Antibody recognition of a VapC9 PIN-like domain

The target is a VapC9 PIN-like domain-containing protein from an unclassified Candidatus Bathyarchaeota archaeon. Its site combines helices, loops and a short stretch of strand, and the binder is an antibody Fv.

Target sequence: MPYRVILDSNFLFLVVSTKLDIFSEIENIIPGRVQFCIADLVRKELVKLSLKKSEVGRKAEFALRLVDKCDNVKIESKDFEKVDDALVRFAGKNEVIVATSDKELRHRLRDINVPVIYVRGRSRVELEGFPLKCGG

Starting Fv: VH: EVQLVESGGGLVQPGGSLRLSCAASGFIFFFFEMNWVRQAPGKGLEWVGQIENDLDGYTTHYAESVKGRFTISRDDSKNSLYLQMNSLKTEDTAVYYCARDSGDRGGLDYWGQGTTVTVSS VL: DIVMTQTPLSLSVTPGQPASISCKSSQSLVDSKGKNLLNWVLQKPGQSPQRLIYEASNRASGVPDRFSGSGSGTDFTLKISRVEAEDVGVYYCMQSLELPTFGQGTKLEIK

Predicted complex (target, then binder):
């Protein structure tokens, strides 16, 4: 089974802004096949942002094109749960790697031993933590 | 895997025109800036021009030696890069390569096999 | 335009011996984040170019560790610790700070 990598919105905006080839970079650092995923809530947020006539809207539209072929992950929201809280809860119960540029989210995920991918400098991704390969 | 395949080269007389194509596969083409580089027989590499992605408005840049005669375009729906060459001169004789920009000014990371253009009377 | 000057332009090396190629730029290749935007490209006989080194010292994927890049600012060096027969070809430095420009190339031959 492949390693599932969940891409958050802040990571995607950083990628679009720096033009980093994240799919190749992530595949180079993960020991095995990678399945790129996006949470349904993140995709819905990007769609909403993409309707704006602004630089943020253009970047959101570009990000949506970038992740068009990623698998969707449905994360059931609890009442009034913030997106980051739902992601941490999901990642604590599922074998996933999270790609994020948010330092607070990274620390929360690492506190529960979820592997995290983040951008270091301009042109490198780093993996913090050991991903568990799903049973094969 | 990343693949770039150039086509459309051939023999043309000075003053003529030729259109080169580059078919891309194995990567998300619309995300990347793309370049043309040429190599005259027995000579070194010469950058010809670049086209930016849609987010940056498809802006084009050209070497002074081809400015006004060559036009770079792309069709992201077909994963294709094009070079329209007009008013060709004998000094345009070269192998033409398409090359992917690695982004963030990190150089040209993937190159095609090249297509040969010969301009002679 | 940034002018890139390579030395030597031709190099004959006995297999197993080291090789060194110098590249100088007409101006600094350091970007606003401190990165040296200098690349090394190899064109083997009958083949298209392939990237060897980016950001002065980073090896591209699949490049053997006998290749190493160094330098900063305007002065850069490519070293091959032990030349092998498959290393023959023409080596180009290329700057990516601005619109790309190439050095003249260094032809590496086996004695």
């Amino acid at each position: 089974m492949p390693y599932r990598v969940i891409l958050d919105s802040n990571f995607l905006f950083l990628v679009v802004s720096t033009k980093l080839d994240i799919f190749s970079e992530i595949e180079n650092i993960i020991p095995g096949r990678v399945q790129f995923c996006i949470a349904d809530l993140v995709r819905k947020e990007l769609v909403k942002l993409s309707l704006k006539k602004s630089e943020v809207g253009r970047k959101a539209e570009f990000a949506l094109r970038l992740v068009d072929k990623c698998d969707n992950v449905k994360i059931e929201s609890k009442d009034f749960e913030k997106v980051d809280d739902a992601l941490v809860r999901f990642a604590g119960k599922n074998e996933v790697i999270v790609a994020t540029s948010d330092k607070e989210l990274r620390h929360r995920l690492r506190d529960i031993n979820v592997p995290v991918i983040y951008v270091r400098g301009r042109s490198r991704v780093e993996l913090e933590g050991f991903p568990l390969k799903c049973g094969g | 895997e990343v693949q770039l395949v150039e086509s459309g080269g051939g023999l043309v007389q000075p003053g003529g025109s030729l259109r080169l194509s580059c078919a891309a596969s194995g990567f998300i083409f619309f995300f990347f800036e793309m370049n043309w580089v040429r190599q005259a027989p027995g000579k070194g590499l010469e950058w010809v021009g670049q086209i930016e992605n849609d987010l940056d408005g498809y802006t084009t840049h050209y070497a002074e030696s081809v400015k006004g005669r060559f036009t770079i375009s792309r069709d992201d729906s077909k994963n294709s890069l094009y070079l329209q060459m007009n008013s060709l001169k004998t000094e345009d004789t070269a192998v033409y390569y398409c090359a992917r920009d690695s982004g963030d000014r990190g150089g040209l990371d993937y190159w095609g096999q090249g297509t040969t253009v010969t301009v002679s009377s | 335009d940034i002018v890139m000057t390579q030395t030597p332009l031709s190099l004959s090396v006995t297999p197993g011996q080291p090789a060194s190629i110098s590249c100088k730029s007409s101006q600094s290749l350091v970007d606003s984040k401190g990165k040296n935007l200098l690349n090394w490209v190899l064109q083997k006989p009958g083949q298209s170019p392939q990237r060897l080194i980016y950001e002065a010292s980073n090896r591209a994927s699949g490049v053997p560790d006998r290749f190493s890049g160094s330098g900063s600012g305007t002065d850069f060096t490519l070293k091959i610790s032990r030349v092998e027969a498959e290393d023959v070809g023409v080596y180009y430095c290329m700057q990516s700070l601005e619109l790309p420009t190439f050095g003249q190339g260094t032809k590496l031959e086996i004695k």

On the target, one helix presents Arg58, Lys59, Phe62, Arg65 and Leu66 beside the segment from Val15 to Glu25, while Arg122, Ser123 and Arg124 form a further patch. Binder residues carry the prefix VH or VL, and numbering is sequential along each chain. All structures and effects on binding are computed judgments of a modelled interface, not measurements.

Trial 1. VH p.Phe30Ser, VH p.Asp54Gln and VL p.Asp31Trp are made together. VH Phe30 rests on target Phe62, Arg65 and Leu66, VH Asp54 engages Arg58 and Arg65, and VL Asp31 pairs with Arg122. If these mutations are introduced, binding is predicted to weaken greatly. No reliable pose emerges, and the cost of losing the ring cannot be separated from that of losing the acids.

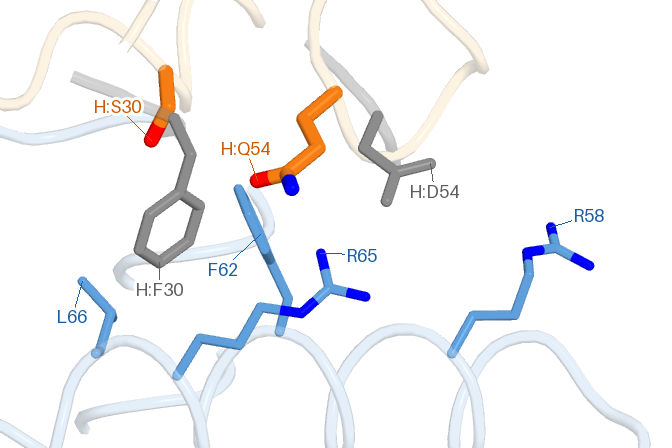
VH p.Asp54Gln and p.Phe30Ser, with old side chains in gray, new ones in orange, and target Arg58, Phe62, Arg65 and Leu66 in blue. The close-ups each come from a single predicted structure, whose polar contacts are dashed; the text goes by what most predictions agree on, which may be fewer bonds.

Trial 2. The mutations are VH p.Phe31Asp, p.Leu55Ile and p.Ser102Gly. VH Phe31 contacts target Val15, Lys19, Leu20, Phe62 and Leu66, VH Leu55 lies against Arg58, Lys59 and Phe62, and VH Ser102 grazes Lys19. For this combination, the prediction is strongly unfavorable. The Fv cannot be placed with confidence. A carboxylate among hydrophobic residues is one plausible cause, though it is not tested alone.

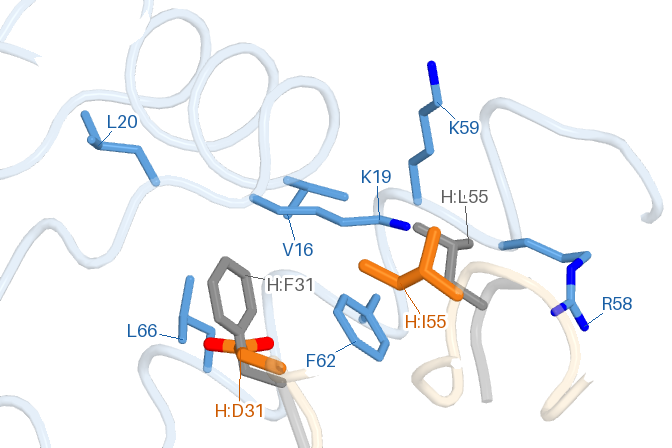
VH p.Phe31Asp and p.Leu55Ile laid onto the parent pose, near target Val16, Lys19, Leu20, Arg58, Lys59, Phe62 and Leu66.

Trial 3. VH p.Phe30Val replaces only the ring that covers target Phe62, Arg65 and Leu66. The bottom line is much poorer predicted binding. The pose is uncertain, but the short, branched valine probably cannot reach across this helical surface.

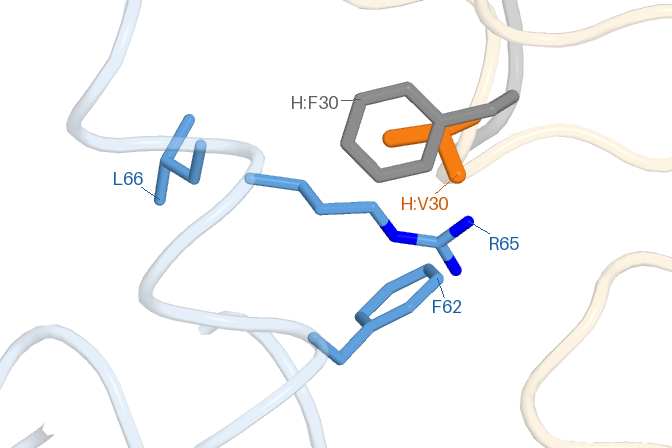
VH p.Phe30Val beside target Phe62, Arg65 and Leu66.

Trial 4. VH p.Phe30Leu substitutes a longer aliphatic side chain for the same ring on target Phe62, Arg65 and Leu66. The expected effect is that binding gets far weaker. Again no dependable pose results. Together with valine, leucine suggests that hydrophobicity is insufficient and that the position needs a broad aromatic face.

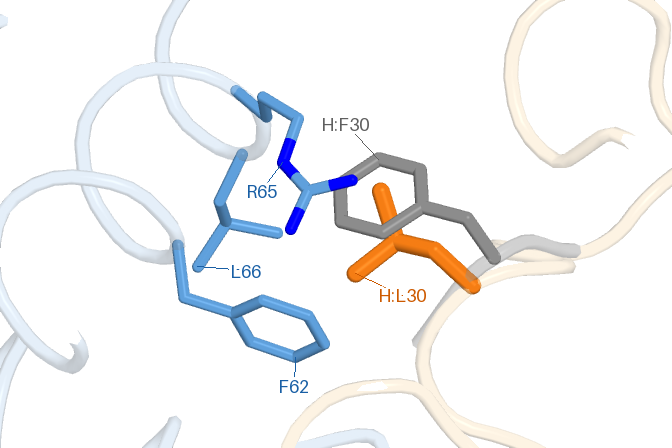
VH p.Phe30Leu beside target Phe62, Arg65 and Leu66.

Trial 5. VH p.Asn53Asp puts a charge on a residue that lightly touches target Lys19 and Phe62. If it is introduced, binding is predicted to weaken. The model settles on no clear arrangement. Stripping water from a carboxylate beside Phe62 may cost more than the nearby lysine repays.

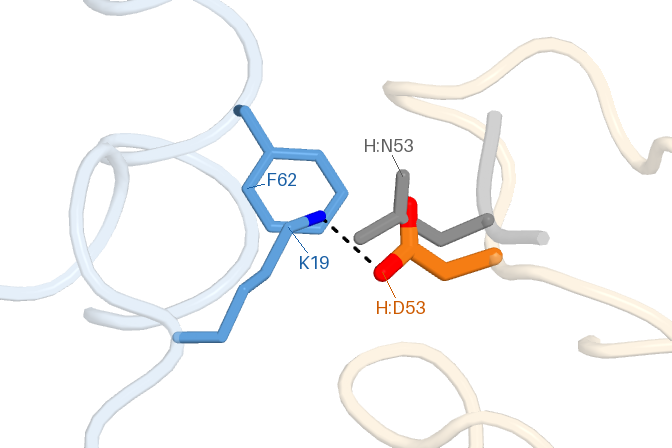
VH p.Asn53Asp with target Lys19 and Phe62.

Trial 6. VH p.Leu55Ile is now made alone. The leucine lies against target Arg58, Lys59 and Phe62, and its backbone hydrogen-bonds to Arg58. Isoleucine against this target is computed to be strongly unfavorable, with no trustworthy pose. Since the two residues are isomers, shape is the likely issue: branching next to the backbone may spoil the fit. This mutation could by itself account for trial 2.

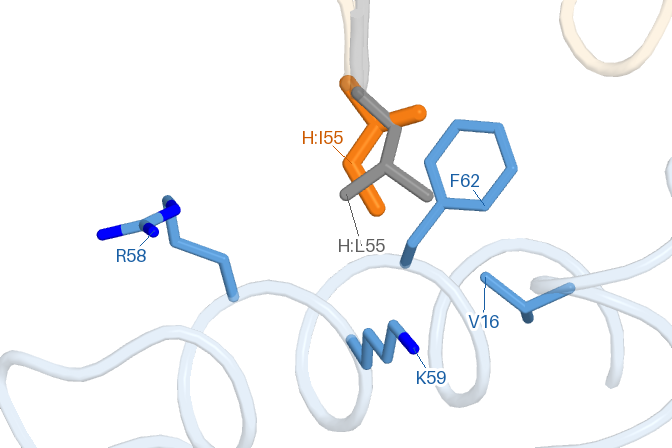
VH p.Leu55Ile with target Val16, Arg58, Lys59 and Phe62.

Trial 7. VH p.Ile28Pro accompanies VL p.Lys33Asp and VL p.Glu55Val. VH Ile28 touches target Phe23 and Leu66, VL Lys33 sits near the like-charged Arg122, and VL Glu55 hydrogen-bonds to Ser123. On balance, predicted binding improves, and this variant becomes the parent sequence. VH Pro28 keeps only Leu66, while VL Asp33 meets Gly121 and Arg122 and hydrogen-bonds to the latter's backbone. VL Val55 has no lasting contact, and VH Asp104 leaves Arg122 to lie near the acidic Glu25. Relief of repulsion at Arg122 is a reasonable explanation, but none of the mutations is isolated.

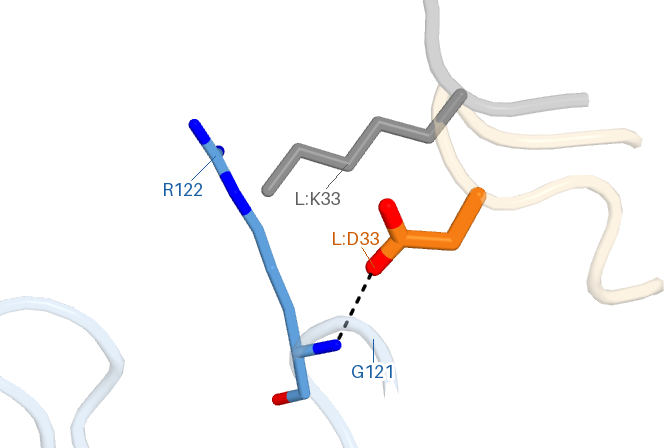
VL p.Lys33Asp with target Gly121 and Arg122.

Trial 8. VH p.Glu33Asp shortens an acid that lies against target Lys19 and forms a salt bridge with it. The predicted effect is stronger binding, and the mutation is carried forward. Both interactions with Lys19 persist. VH Asp104 escapes Glu25 and gains a main-chain hydrogen bond with Thr18, while VH Phe31 loses Leu20. The benefit may therefore come from the way the neighboring loop settles.

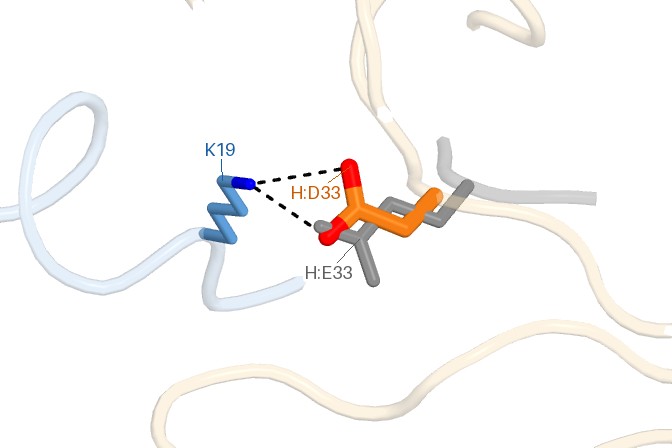
VH p.Glu33Asp with target Lys19.

Trial 9. VH p.Phe31Leu is paired with VH p.Asp33Tyr. The phenylalanine nestles among target Val15, Val16, Lys19, Phe62 and Leu66, and the aspartate pairs with Lys19. If both are introduced, binding is expected to weaken. Each new side chain touches only Lys19, and the salt bridge and the VH Asp104 bond to Thr18 disappear. Leucine seems unable to span the hydrophobic patch, although either mutation could contribute.

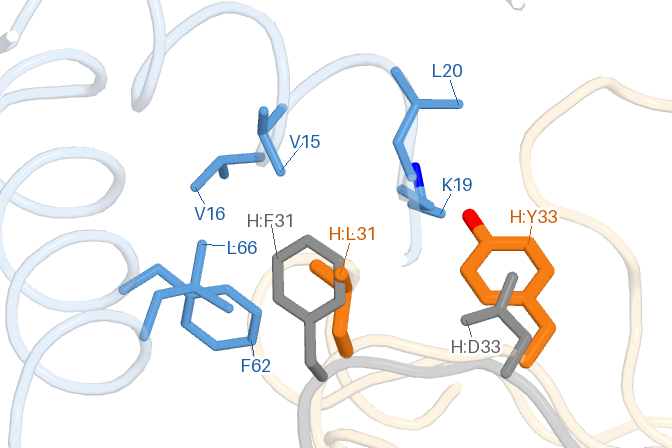
VH p.Phe31Leu and p.Asp33Tyr with target Val15, Val16, Lys19, Leu20, Phe62 and Leu66.

Trial 10. VH p.Phe31Val and p.Phe32Arg replace adjacent rings, the first in that same patch and the second against target Asp21. For this pair, the computed verdict is strongly unfavorable. No secure pose is found. Valine probably underfills the patch, and any attraction between arginine and Asp21 appears not to compensate, but the two effects are not separated.

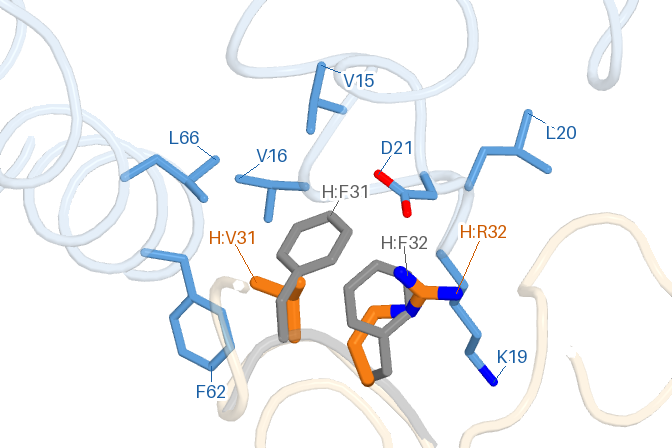
VH p.Phe31Val and p.Phe32Arg with target Val15, Val16, Lys19, Leu20, Asp21, Phe62 and Leu66.

Trial 11. VH p.Gly103Arg alters a CDR-H3 residue that skims target Thr18, Lys19 and Leu20. The bottom line is far poorer modelled binding, without a well-defined pose. Glycine probably lets the loop approach closely, whereas arginine adds bulk, restricts the backbone and brings positive charge toward Lys19.

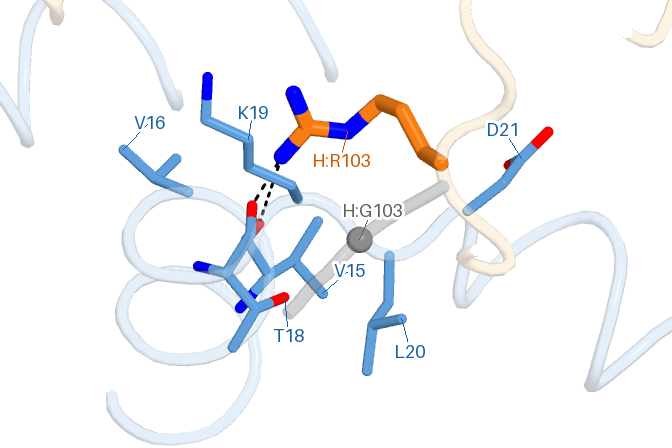
VH p.Gly103Arg with target Val15, Val16 and Thr18 through Asp21.

Trial 12. VL p.Lys35Asp reverses the charge of a residue in marginal contact with target Gly121. Binding is expected to get neither stronger nor weaker, so the parent sequence stays. The aspartate only brushes Ser123 and Arg124, and VH Arg105 comes near the like-charged Arg122. Such peripheral contacts may be too slight to matter.

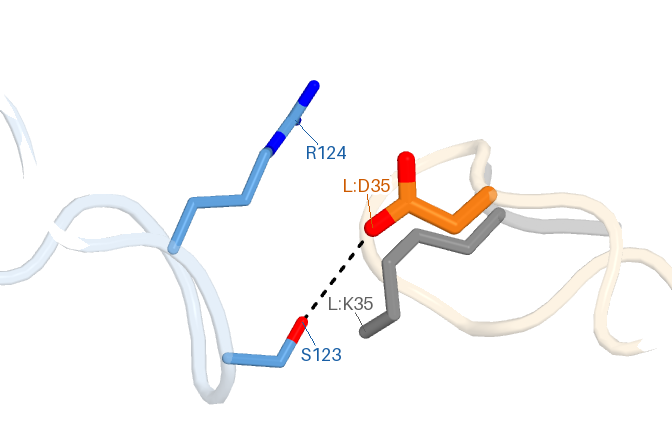
VL p.Lys35Asp with target Ser123 and Arg124, the parent binder laid onto the new pose.

Trial 13. VH p.Asp33Tyr is combined with VL p.Lys35Asp, replacing the acid paired with target Lys19 and the lysine near Gly121. If both are introduced, binding is predicted to improve, and both enter the parent sequence. VH Tyr33 lies against Lys19 without a salt bridge, VL Asp35 makes no consistent contact, and VH Arg105 now reaches Glu25 and the Ser123 backbone. Comparison with trial 12 points to the tyrosine, at least in this background, perhaps because its ring suits the lysine's aliphatic stem. That also makes VH p.Phe31Leu the likelier liability in trial 9.

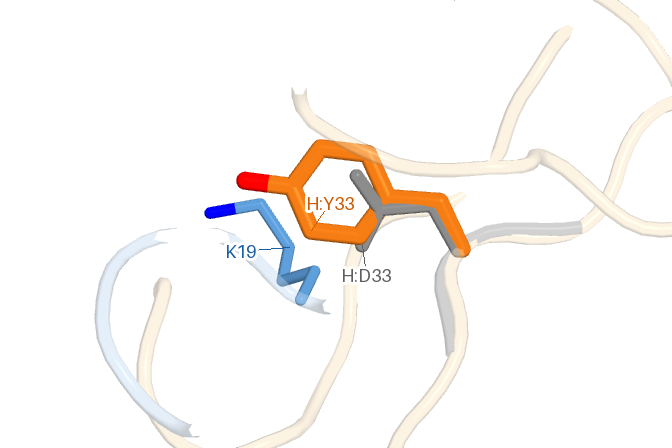
VH p.Asp33Tyr with target Lys19.

Trial 14. VL p.Val55Glu restores the starting residue where valine has no regular contact with the target. The prediction for glutamate is favorable, and it is kept. It hydrogen-bonds to target Ser123 and forms a salt bridge with Arg124, although VH Asp56 loses its bridge to Lys19. A long acid appears to suit this basic patch, which suggests that trial 7 gains in spite of its valine.

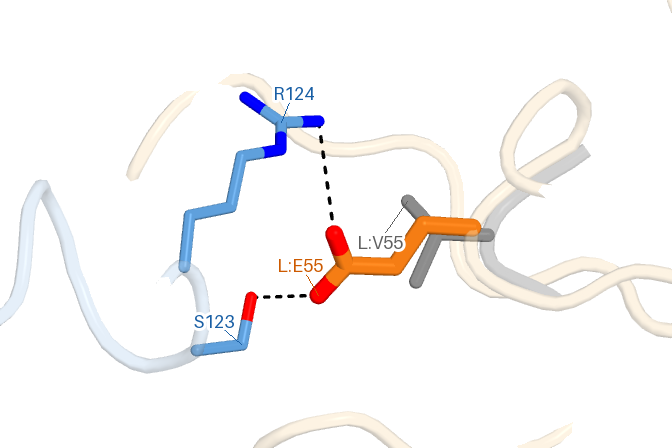
VL p.Val55Glu with target Ser123 and Arg124.

Trial 15. VH p.Leu55Arg is made with VH p.Arg105Met. The leucine contacts target Arg58, Lys59 and Phe62, while the arginine pairs with Glu25 and hydrogen-bonds to the Ser123 backbone. The expected effect is much weaker binding. VH Arg55 touches Val16, Lys59 and Phe62 and bridges to the target's own Glu55, but sits near the positive charge of Lys59. VH Met105 rests on Leu20, Glu25 and Ser123 without polar bonds. Repulsion at one position and lost pairing at the other may both contribute.

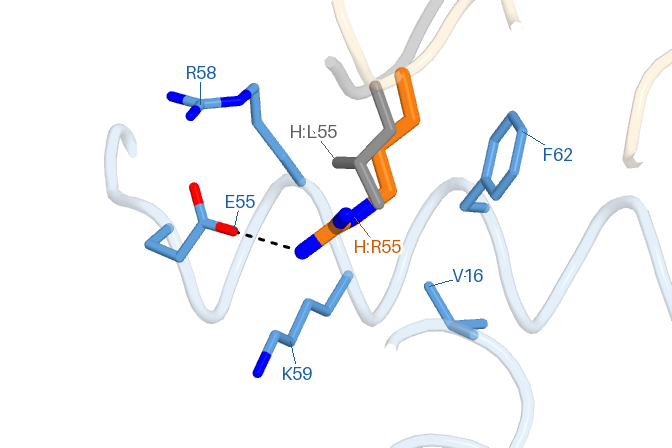
VH p.Leu55Arg with target Val16, Glu55, Arg58, Lys59 and Phe62.

Trial 16. VL p.Asn58Gln lengthens an amide that just reaches target Arg124. In sum, predicted binding is essentially unaffected, and the parent sequence is retained. Glutamine makes fuller contact with Arg124, but extra packing at this edge seems to be worth little.

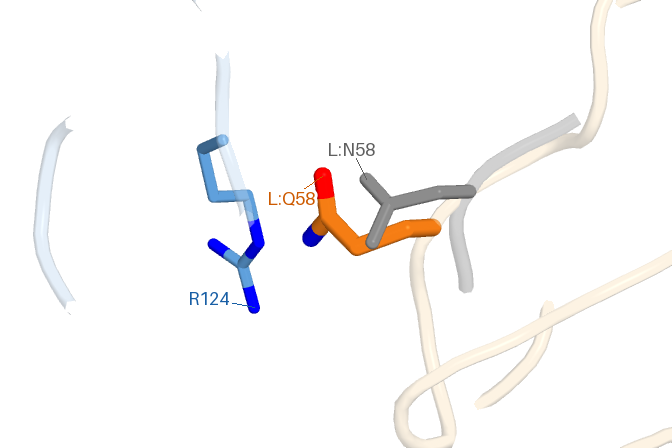
VL p.Asn58Gln with target Arg124.

Trial 17. VH p.Arg100Lys changes a residue that both lies against target Asp21 and forms a salt bridge with it. If lysine is introduced, binding is predicted to weaken greatly. The bridge survives, but the packing does not. VH Asp104 shifts its main-chain bond from Thr18 to Lys19 and stops packing against Arg122, VL Glu55 loses its Ser123 bond, and VH Pro28 gains Phe23. The flat guanidinium group may hold CDR-H3 in a way that charge alone cannot.

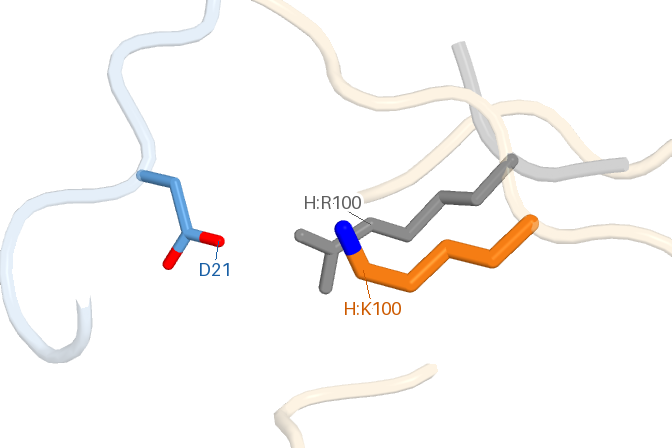
VH p.Arg100Lys with target Asp21.

The best design overall is that of trial 14. It differs from the start by VH p.Ile28Pro, VH p.Glu33Tyr, VL p.Lys33Asp and VL p.Lys35Asp, and is predicted to bind far better. In its confidently modelled interface, VL Asp33 and VL Asp35 form salt bridges with target Arg122 and Arg124, respectively.

Final Fv: VH: EVQLVESGGGLVQPGGSLRLSCAASGFPFFFFYMNWVRQAPGKGLEWVGQIENDLDGYTTHYAESVKGRFTISRDDSKNSLYLQMNSLKTEDTAVYYCARDSGDRGGLDYWGQGTTVTVSS VL: DIVMTQTPLSLSVTPGQPASISCKSSQSLVDSDGDNLLNWVLQKPGQSPQRLIYEASNRASGVPDRFSGSGSGTDFTLKISRVEAEDVGVYYCMQSLELPTFGQGTKLEIK

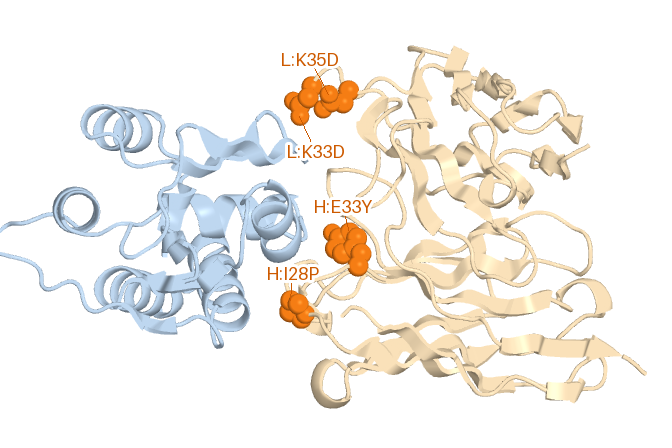
The whole final complex, with the target pale blue, the binder pale orange and side chains that differ from the start as orange spheres.

The predictions favor a binder that covers the surface around target Phe62 and Leu66 with closely fitted hydrophobic groups: phenylalanine at VH 30, leucine at VH 55 and, on the evidence of combined mutations, phenylalanine at VH 31. Along the target loop from Lys19 to Asp21, they favor arginine at VH 100, glycine at VH 103 and tyrosine at VH 33, where aspartate is also preferred to glutamate.

Around this core, the favored design matches charges. VL Asp31, VL Asp33 and VH Asp104 face target Arg122, VL Asp35 and VL Glu55 face Arg124, VH Asp54 meets Arg65, and VH Arg105 meets Glu25. Of these, only VL Glu55 shows a predicted gain as a single mutation.

The predictions discourage smaller or differently branched side chains in the hydrophobic core, an acid at VH 53, a bulky cation at VH 103 and, less certainly, positive charge beside the target's basic residues. Even conservative exchanges, such as isoleucine for leucine or lysine for arginine, can carry a large computed cost at this interface.